How can a helical protein grip a surface that is partly oily and partly polar? This site, on a putative enzyme from Actinomycetes related to lactoylglutathione lyase, offered a tryptophan and several aliphatic side chains, bordered by acidic residues and polar loops. Covering nonpolar surface is generally favorable, but any polar group stripped of its water along the way needs a new partner.

The target sequence was: MLKDIAITPMYVTDQDAALEFYVKRLGFAVDTDVDLGNMRWLTVALPSAPKRMVLLQRIGDTTATGSEETAERLRELTELGTTSWMILESDDVDAEHERLRKAGVEITEEPTTRPYGRDMAVRDPFGNQIRITQYLSE

The starting design, a minibinder of 89 residues, was: MSESELEDLAPRRSVIAAVAPLMQLLKESREEDRDGEMRPLQRELVETVRELLRALDEGGDVEAALERAEAAGEVLRRALDAARRRHHQ

The two are predicted to dock like this:
């Protein structure tokens, strides 16, 4: 029986810049950070959900993303926003919007009310799309 | 048609799939290692994974490097299991 989704990747071009965005702007915490020589194994998770990890996977690690030609294609697709994405939940999307706007995060969709709740969208520095959703309370 | 083009069509083994369970084991062992007794085993695991990644990049003996990483992982797994039994008492 499958139990959970433990790790999902997000493709990044600079892992320190990724930490600046995911930890300092979005409020993730570093889970594991191990120097493996040819790659840096770097995972983050929200403090509220520490078992759901995001692997901040650097494009261009030849062992992680294949050939250099494949890495170049992946960079291009990531910049277009077509490789990695996620949806994050928040109890107050308007508060998140104000905080992220002040922090200079690229907001691609302003908070909008929908039948299921209220959501907004942002991009990370690498082009990855992130939706932040406040679901209706039952 | 070059060998490079054919290589792109034959999918490379995912490094993440080979390394992820070993990094999960490393993480769990660090969480349980209150007195540092597992640190030499953790360092050995990390070193064998570094050797595996180098072999993949530089055309070394990947199969042998993988066997060494798996063996280091098994030693650490046994130590972790023993530590967990002590902590659950």
């Amino acid at each position: 029986m499958l139990k959970d989704i433990a790790i999902t990747p997000m493709y990044v071009t600079d892992q320190d810049a990724a930490l600046e965005f995911y930890v300092k702007r979005l409020g993730f915490a570093v889970d594991t950070d191990v120097d493996l020589g040819n790659m840096r194994w770097l995972t983050v998770a929200l403090p509220s959900a520490p078992k759901r990890m995001v692997l901040l996977q650097r494009i261009g690690d030849t062992t992680a993303t294949g050939s250099e030609e494949t890495a170049e294609r992946l960079r291009e697709l990531t910049e277009l926003g077509t490789t990695s994405w996620m949806i994050l939940e928040s109890d107050d999307v308007d508060a998140e919007h104000e905080r992220l706007r002040k922090a200079g995060v690229e907001i691609t969709e302003e908070p909008t009310t929908r039948p299921y709740g209220r959501d907004m969208a942002v991009r990370d520095p690498f082009g990855n799309q992130i939706r932040i959703t406040q679901y209706l309370s039952e | 048609m070059s060998e490079s083009e054919l290589e792109d069509l034959a999918p490379r083994r995912s490094v993440i799939a080979a390394v992820a369970p070993l990094m999960q084991l490393l993480k769990e062992s660090r969480e349980e290692d209150r007195d540092g007794e597992m640190r030499p085993l953790q360092r050995e695991l990390v070193e064998t994974v570094r050797e595996l990644l180098r072999a993949l990049d530089e055309g070394g003996d990947v199969e042998a490097a993988l066997e060494r990483a798996e063996a280091a992982g098994e030693v650490l797994r046994r130590a972790l299991d023993a530590a967990r039994r002590r902590h659950h008492q």

All structures and binding outcomes here were predicted by computer, and none was measured experimentally.

In the starting model, the binder's first helix laid Ile16, Val19, Ala20 and Met23 against target Trp41. Its second helix ran along target Val34 to Met39 and reached the target's Thr62 and Thr63. A script chose the mutations, applying each set to the running best.

## Variant 1: L26Y, R50H, L53H

The first variant combined L26Y in the first helix with R50H and L53H in the second, and computed binding went down sharply. Binder Leu26 had rested on target Val34, binder Arg50 had formed a salt bridge with target Asp35, and binder Leu53 had covered target Leu36, Asn38 and Met39. The variant could not be placed reliably, so its contacts were unknown. Histidine, usually uncharged yet polar, was plausibly a poor substitute for either arginine or leucine.

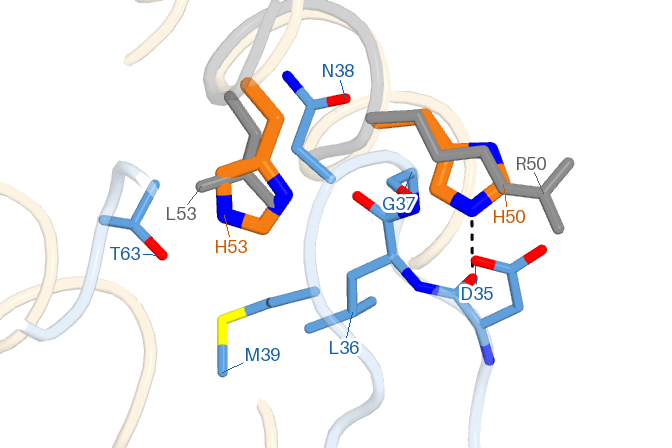
L53H and R50H near target Asp35, Leu36, Asn38 and Met39, with old side chains in gray, new ones in orange and target residues in blue. Dashes in these pictures mark polar contacts in a single prediction; the description keeps to bonds found in a majority of the models.

## Variant 2: A55I

A55I, in the second helix, was predicted to be harmless but no better. Neither alanine nor the bulkier isoleucine kept any lasting contact with the target, so the added nonpolar surface apparently had nothing to cover. The starting design remained the running best.

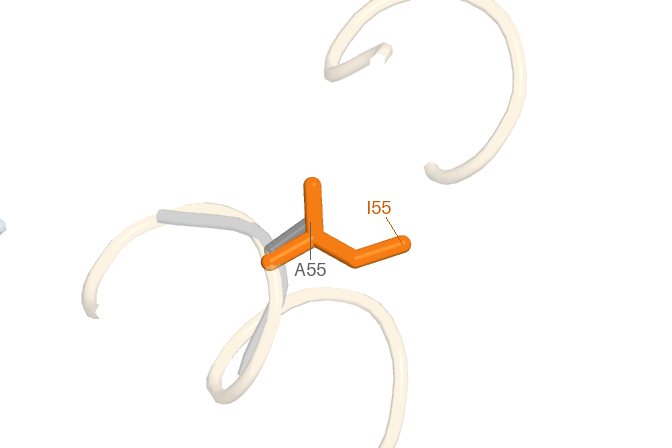
A55I, with no target residue near enough to be drawn.

## Variant 3: K27R

K27R, in the first helix, brought a predicted gain. Like the lysine, binder Arg27 lay against target Asp31 and formed a salt bridge with it, but it also reached target Met53 and hydrogen-bonded to the backbone of target Pro50. Nearby, binder Gln24 met target Ile7. Arginine's longer reach and broad guanidinium group probably let it keep the charge pair while engaging more surface. This became the running best.

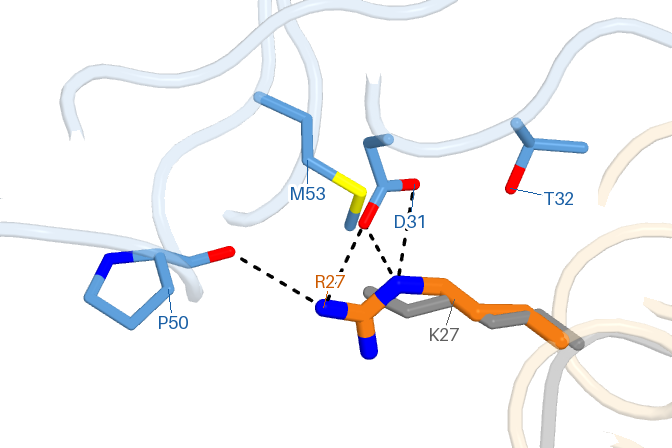
K27R beside target Asp31, Thr32, Pro50 and Met53.

## Variant 4: M1V

At the binder's N-terminus, M1V was disfavored by the calculation and dropped. Met1 had lacked a stable partner, whereas valine grazed target Arg73. Binder Leu9 also gained contact with target Thr65, and binder Arg12 with target Thr62. These added contacts did not explain the loss.

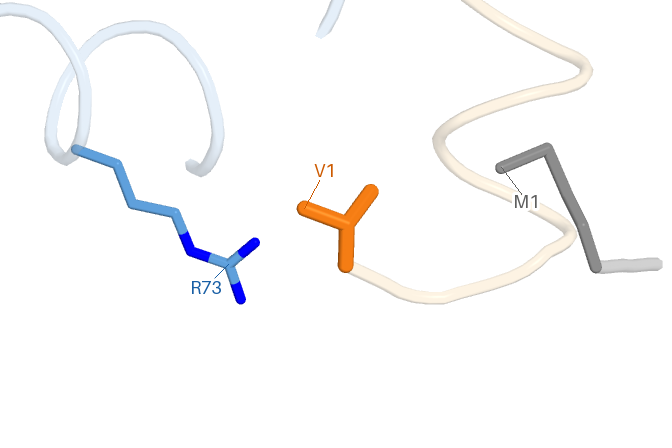
M1V near target Arg73, with the old binder superimposed on the new pose.

## Variant 5: V46I, V49F, D57Q

Changing the second helix with V46I, V49F and D57Q produced a large predicted loss. The enlarged residues at binder positions 46 and 49 still met target Val34 and Leu36, respectively. The new glutamine kept the aspartate's hydrogen bond to target Asn38 but let go of target Thr62, and binder Arg50 lost its salt bridge to target Asp35. Extra bulk, the missing charge or both could have disturbed these polar contacts.

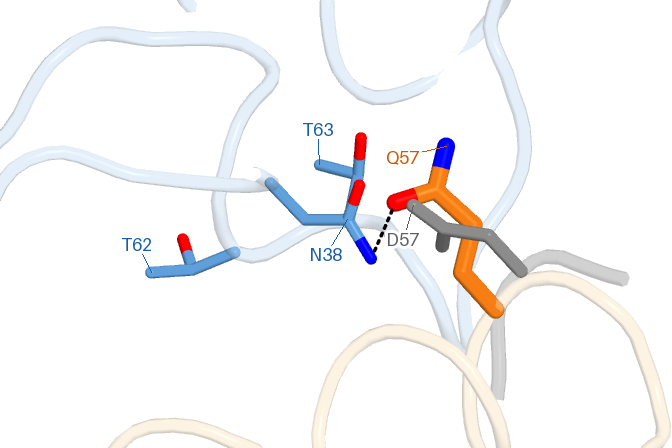
D57Q beside target Asn38, Thr62 and Thr63.

## Variant 6: E5D

E5D shortened an acidic side chain early in the first helix, and computed binding went down. Where the glutamate had no regular partner, aspartate hydrogen-bonded to target Ser67 and Thr70 and paired with target Arg73. Farther along, however, binder Gln24 left target Ile7 and binder Arg27 lost its bond to target Pro50. Engaging one end of the helix may have cost contact at the other.

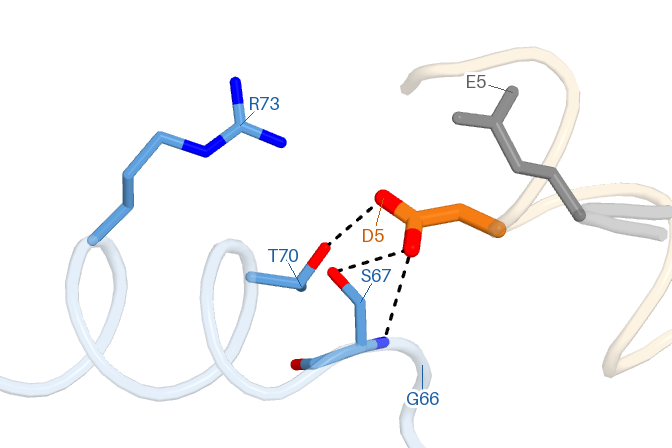
E5D among target Gly66, Ser67, Thr70 and Arg73, with the old binder overlaid on the new pose.

## Variant 7: D35N

D35N removed a charge from a binder loop and was predicted to be harmful. Neither side chain consistently touched the target. Elsewhere, binder Glu5 gained a salt bridge to target Arg73 and binder Arg12 engaged target Thr62, so the contacts gave no clear reason for the decline.

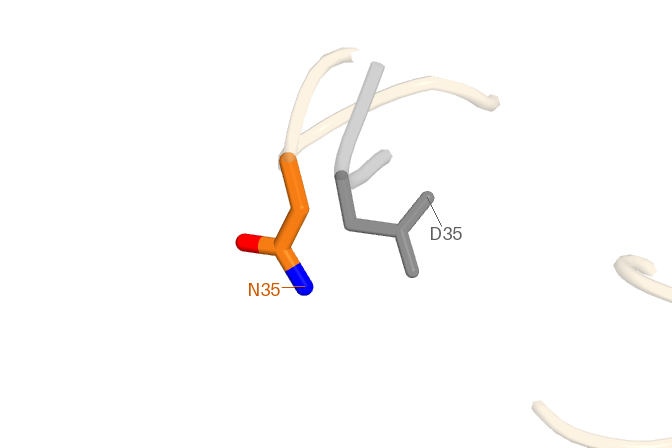
The binder's D35N mutation, too far from the target for any target residue to appear.

## Variant 8: A20M

With A20M, in the middle of the first helix, came a predicted loss. The small alanine had sat snugly against target Trp41, while methionine only brushed it. A methyl group probably suited the tight space between helix and indole ring better than a long, flexible chain.

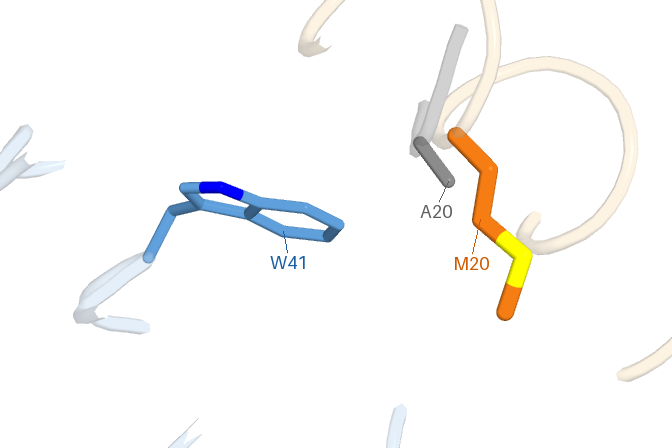
A20M next to target Trp41.

## Variant 9: E5D, P11Y, Q24I

Together, the first-helix mutations E5D, P11Y and Q24I left computed binding about level. Binder Asp5 lay near the similarly charged target Glu69, binder position 11 stayed off the interface, and position 24 traded target Ile7 for Met53. Binder Arg12 and Arg13 gained hydrogen bonds to target Thr62 and Tyr11, respectively, while binder Arg27 lost target Pro50 and Met53. These shifts may have cancelled out. The running best still carried only K27R.

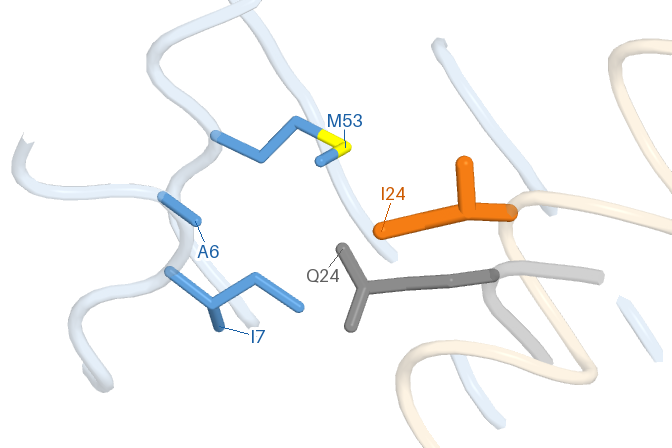
Q24I near target Ala6, Ile7 and Met53.

## Variant 10: R12N, A20S, D57E

The calculation's next case, R12N with A20S and D57E, was disfavored. Binder position 12 lost its contact with target Gly66, and the more polar serine only skimmed target Trp41 and Ile7. Binder Glu57 still hydrogen-bonded to target Thr62 and now touched Thr63, but no longer held target Asn38. Keeping the charge had not preserved the geometry, although any of these mutations could have caused the loss.

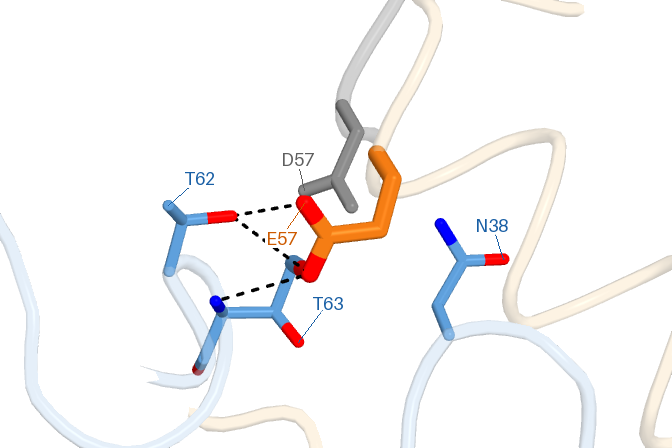
D57E with target Asn38, Thr62 and Thr63.

## Variant 11: E5D, P11Y, R13Q

E5D and P11Y returned, this time with R13Q, and computed binding went up greatly. Binder Arg13 had lacked a steady partner, but Gln13 hydrogen-bonded to target Gln57 and the backbone of target Ala64, as suits an amide that can both donate and accept. Binder Tyr11 remained out of contact, and binder Asp5 again approached target Glu69.

Binder Met1 settled against target Thr70 and Arg73, and binder Leu9 against target Thr65, while binder Gln24 released target Ile7 and binder Arg27 released target Pro50 and Met53. Comparison with variant 9 suggested R13Q as the main contributor. All three mutations joined K27R in the new running best.

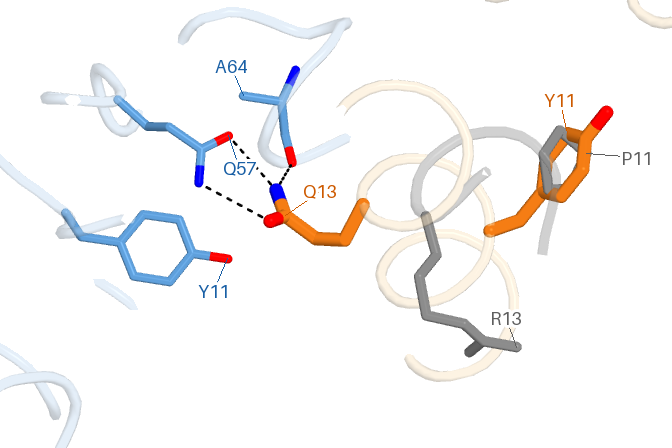
R13Q and P11Y with the target's Tyr11, Gln57 and Ala64, the old binder being superimposed on the new pose.

## Variant 12: D5T, D8N, R30F

D5T, D8N and R30F, each removing a charge from the first helix, were strongly disfavored by the calculation. Binder Thr5 avoided the close approach to target Glu69, position 8 still grazed target Gly66, and position 30 lost a faint contact with target Val34. Binder Met1 came away from target Thr70 and Arg73, and binder Leu9 from target Thr70. That loosening may have outweighed any relief of repulsion.

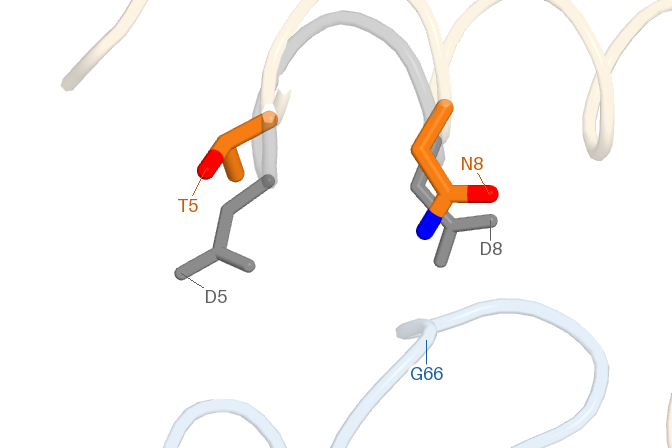
D5T and D8N near target Gly66, with the old binder overlaid on the new pose.

## Variant 13: R12A, L53A, D57N

A large predicted loss followed R12A, L53A and D57N. In the running best, binder Arg12 had bonded to the backbone of target Thr62 and lain across Thr62, Thr63 and Gly66; alanine reached only Thr63. Binder Ala53 kept a backbone hydrogen bond to target Asn38 but gave up leucine's packing against target Leu36, Met39 and Thr63. Binder Asn57 bonded to target Thr62 instead of Asn38 and Thr63. Lost packing was a likely cost, though its share could not be separated.

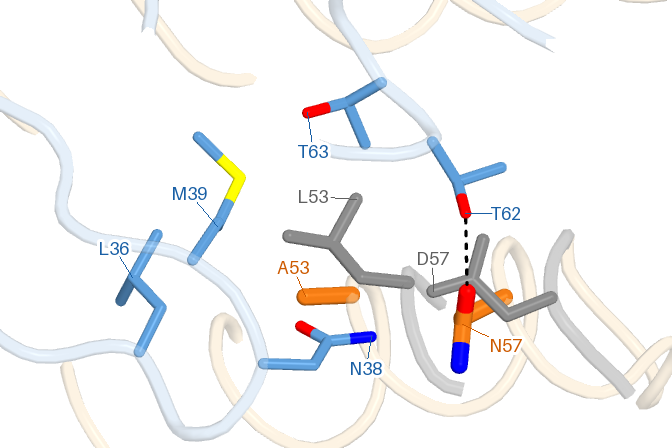
D57N and L53A among target Leu36, Asn38, Met39, Thr62 and Thr63.

## Variant 14: Q24I

On its own, Q24I was predicted to be harmless, without improving on the running best, and was not kept. Isoleucine retained glutamine's contact with target Met53 and added target Ile7, suggesting a position tolerant of polar or nonpolar side chains. This design also differed from variant 9 only by R13Q, which tied the earlier large predicted gain to that mutation.

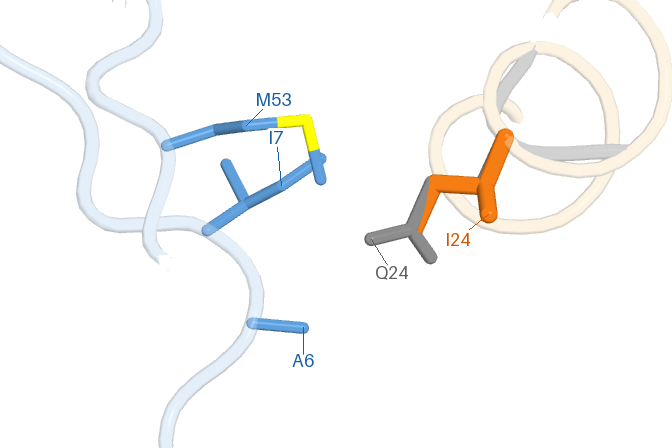
Q24I beside target Ala6, Ile7 and Met53.

## Variant 15: Q13H, I16L, D57L

With Q13H, I16L and D57L, computed binding fell steeply. Histidine kept the bond to the backbone of target Ala64 but not the one to target Gln57. Binder Leu16 touched target Thr63 and Ala64, leaving the target's Met39 and Trp41, which isoleucine had covered. Binder Leu57 lay against target Asn38 and Thr62 with a side chain unable to hydrogen-bond. Each mutation thus offered a plausible cause.

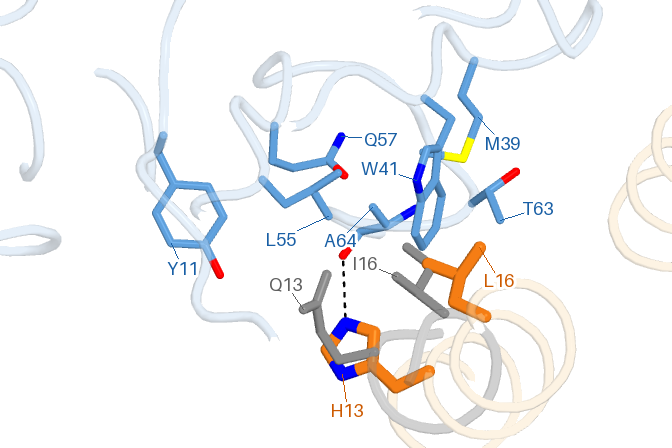
I16L and Q13H among target residues including Met39, Trp41, Gln57, Thr63 and Ala64.

## Variant 16: D5S, Q13E, R54I

The combination of D5S, Q13E and R54I was predicted to be very harmful. Binder Ser5 found no lasting partner, and Ile54, like the arginine before it, only brushed target Asn38. Binder Glu13 lost the bonds to target Gln57 and Ala64, and binder Leu9 left target Thr70 and Leu74. Glutamate resembles glutamine in shape but cannot donate a hydrogen bond when charged, which may account for part of the loss.

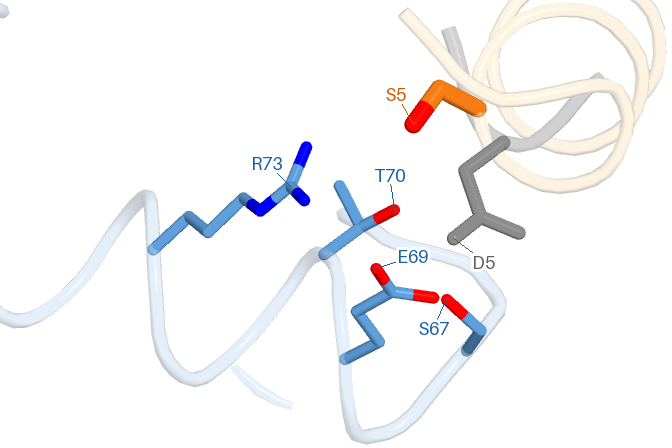
D5S near target Ser67, Glu69, Thr70 and Arg73.

## Variant 17: L9W

The single first-helix mutation L9W caused a large predicted loss. Leucine had nestled among target Thr65, Thr70 and Leu74, whereas tryptophan made only glancing contact with target Ala64. Binder Met1 lost target Thr70 and Arg73, and binder Gln13 lost its bond to target Gln57. The indole was probably too big for the space and displaced this end of the helix.

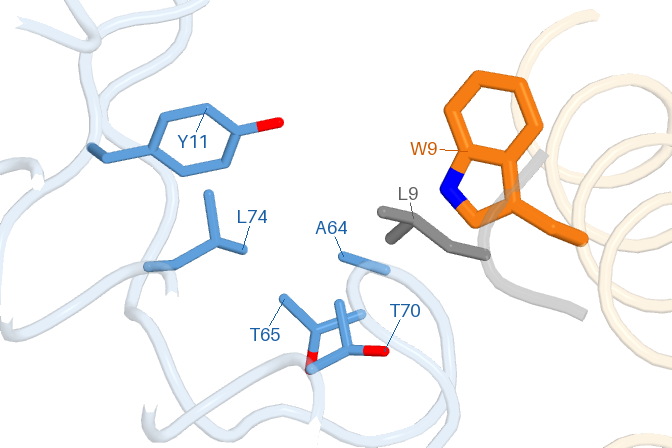
L9W with target Tyr11, Ala64, Thr65, Thr70 and Leu74.

## Variant 18: D57V

D57V, in the second helix, was heavily disfavored by the calculation. Aspartate had hydrogen-bonded to target Asn38 and Thr63, while valine merely leaned on Asn38, and the distant binder Met1 also lost its contacts. This variant isolated a position previously changed only in combinations. Since designs with glutamine, glutamate, asparagine or leucine there had also declined, the site seemed to prefer both aspartate's short reach and its charge.

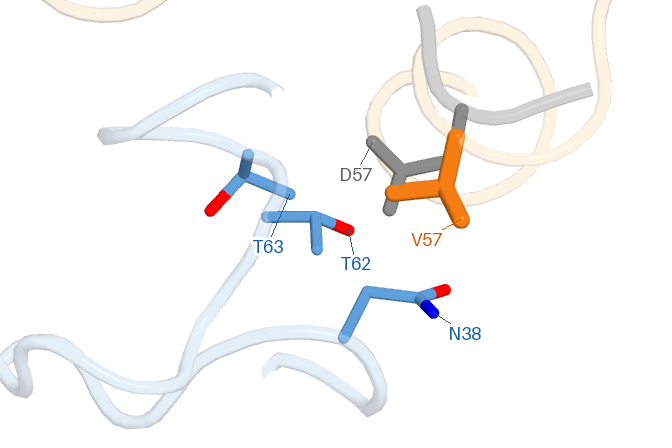
D57V beside target Asn38, Thr62 and Thr63.

## Variant 19: D5E

D5E restored the binder's original glutamate, and computed binding was essentially unchanged. The longer side chain added a hydrogen bond to target Ser67 but stayed close to the negative target Glu69. Aspartate, disfavored alone in variant 6, therefore appeared unnecessary for the predicted gain in variant 11. The running best kept Asp5.

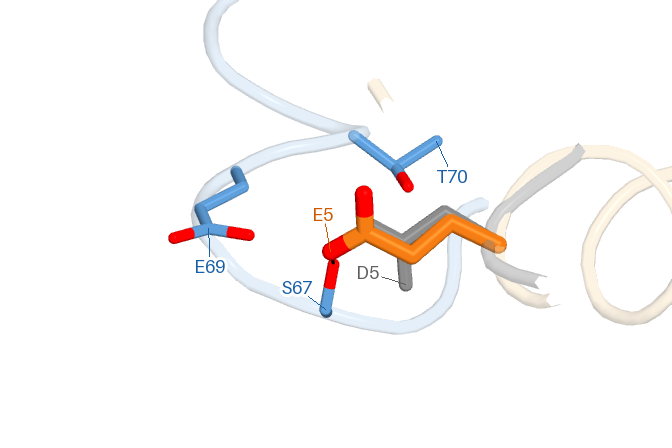
D5E near target Ser67, Glu69 and Thr70.

## The final design and what the target favored

The overall best was variant 11, carrying E5D, P11Y, R13Q and K27R. It showed a large predicted gain over the start, and its interface was modelled with confidence.

Its sequence was: MSESDLEDLAYRQSVIAAVAPLMQLLRESREEDRDGEMRPLQRELVETVRELLRALDEGGDVEAALERAEAAGEVLRRALDAARRRHHQ

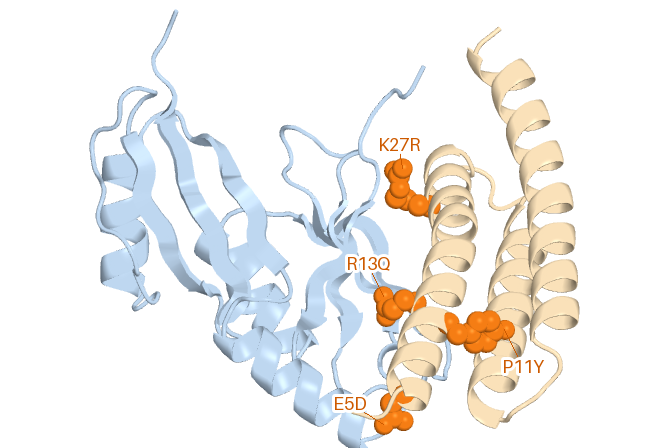
The final complex, with the target in pale blue, the binder in pale orange and the side chains changed by E5D, P11Y, R13Q and K27R as orange spheres.

The predictions favored a closely fitted nonpolar center. Binder Ile16, Val19, Ala20 and Met23 covered target Trp41, with alanine preferred to methionine at position 20. Binder Val46, Val49 and Leu53 lined target Val34, Leu36 and Met39, although their importance was never tested singly. Binder Leu9 suited the space by target Thr65, Thr70 and Leu74 far better than tryptophan.

Around that center, the calculation favored specific polar partners: a glutamine at binder position 13 for target Gln57 and Ala64, an aspartate at 57 for target Asn38 and Thr63, and an arginine at 27 for target Asp31. Binder Arg12 and Arg50 bonded to target Thr62 and Asp35, respectively, and were replaced only in combinations that fared worse. Binder positions 24 and 55 tolerated isoleucine, and position 5 accepted either acid in the final design. The predictions argued against adding bulk at binder positions 9 and 20, trimming positions 12 and 53, or replacing the binder's Gln13 and Asp57, even with close chemical relatives.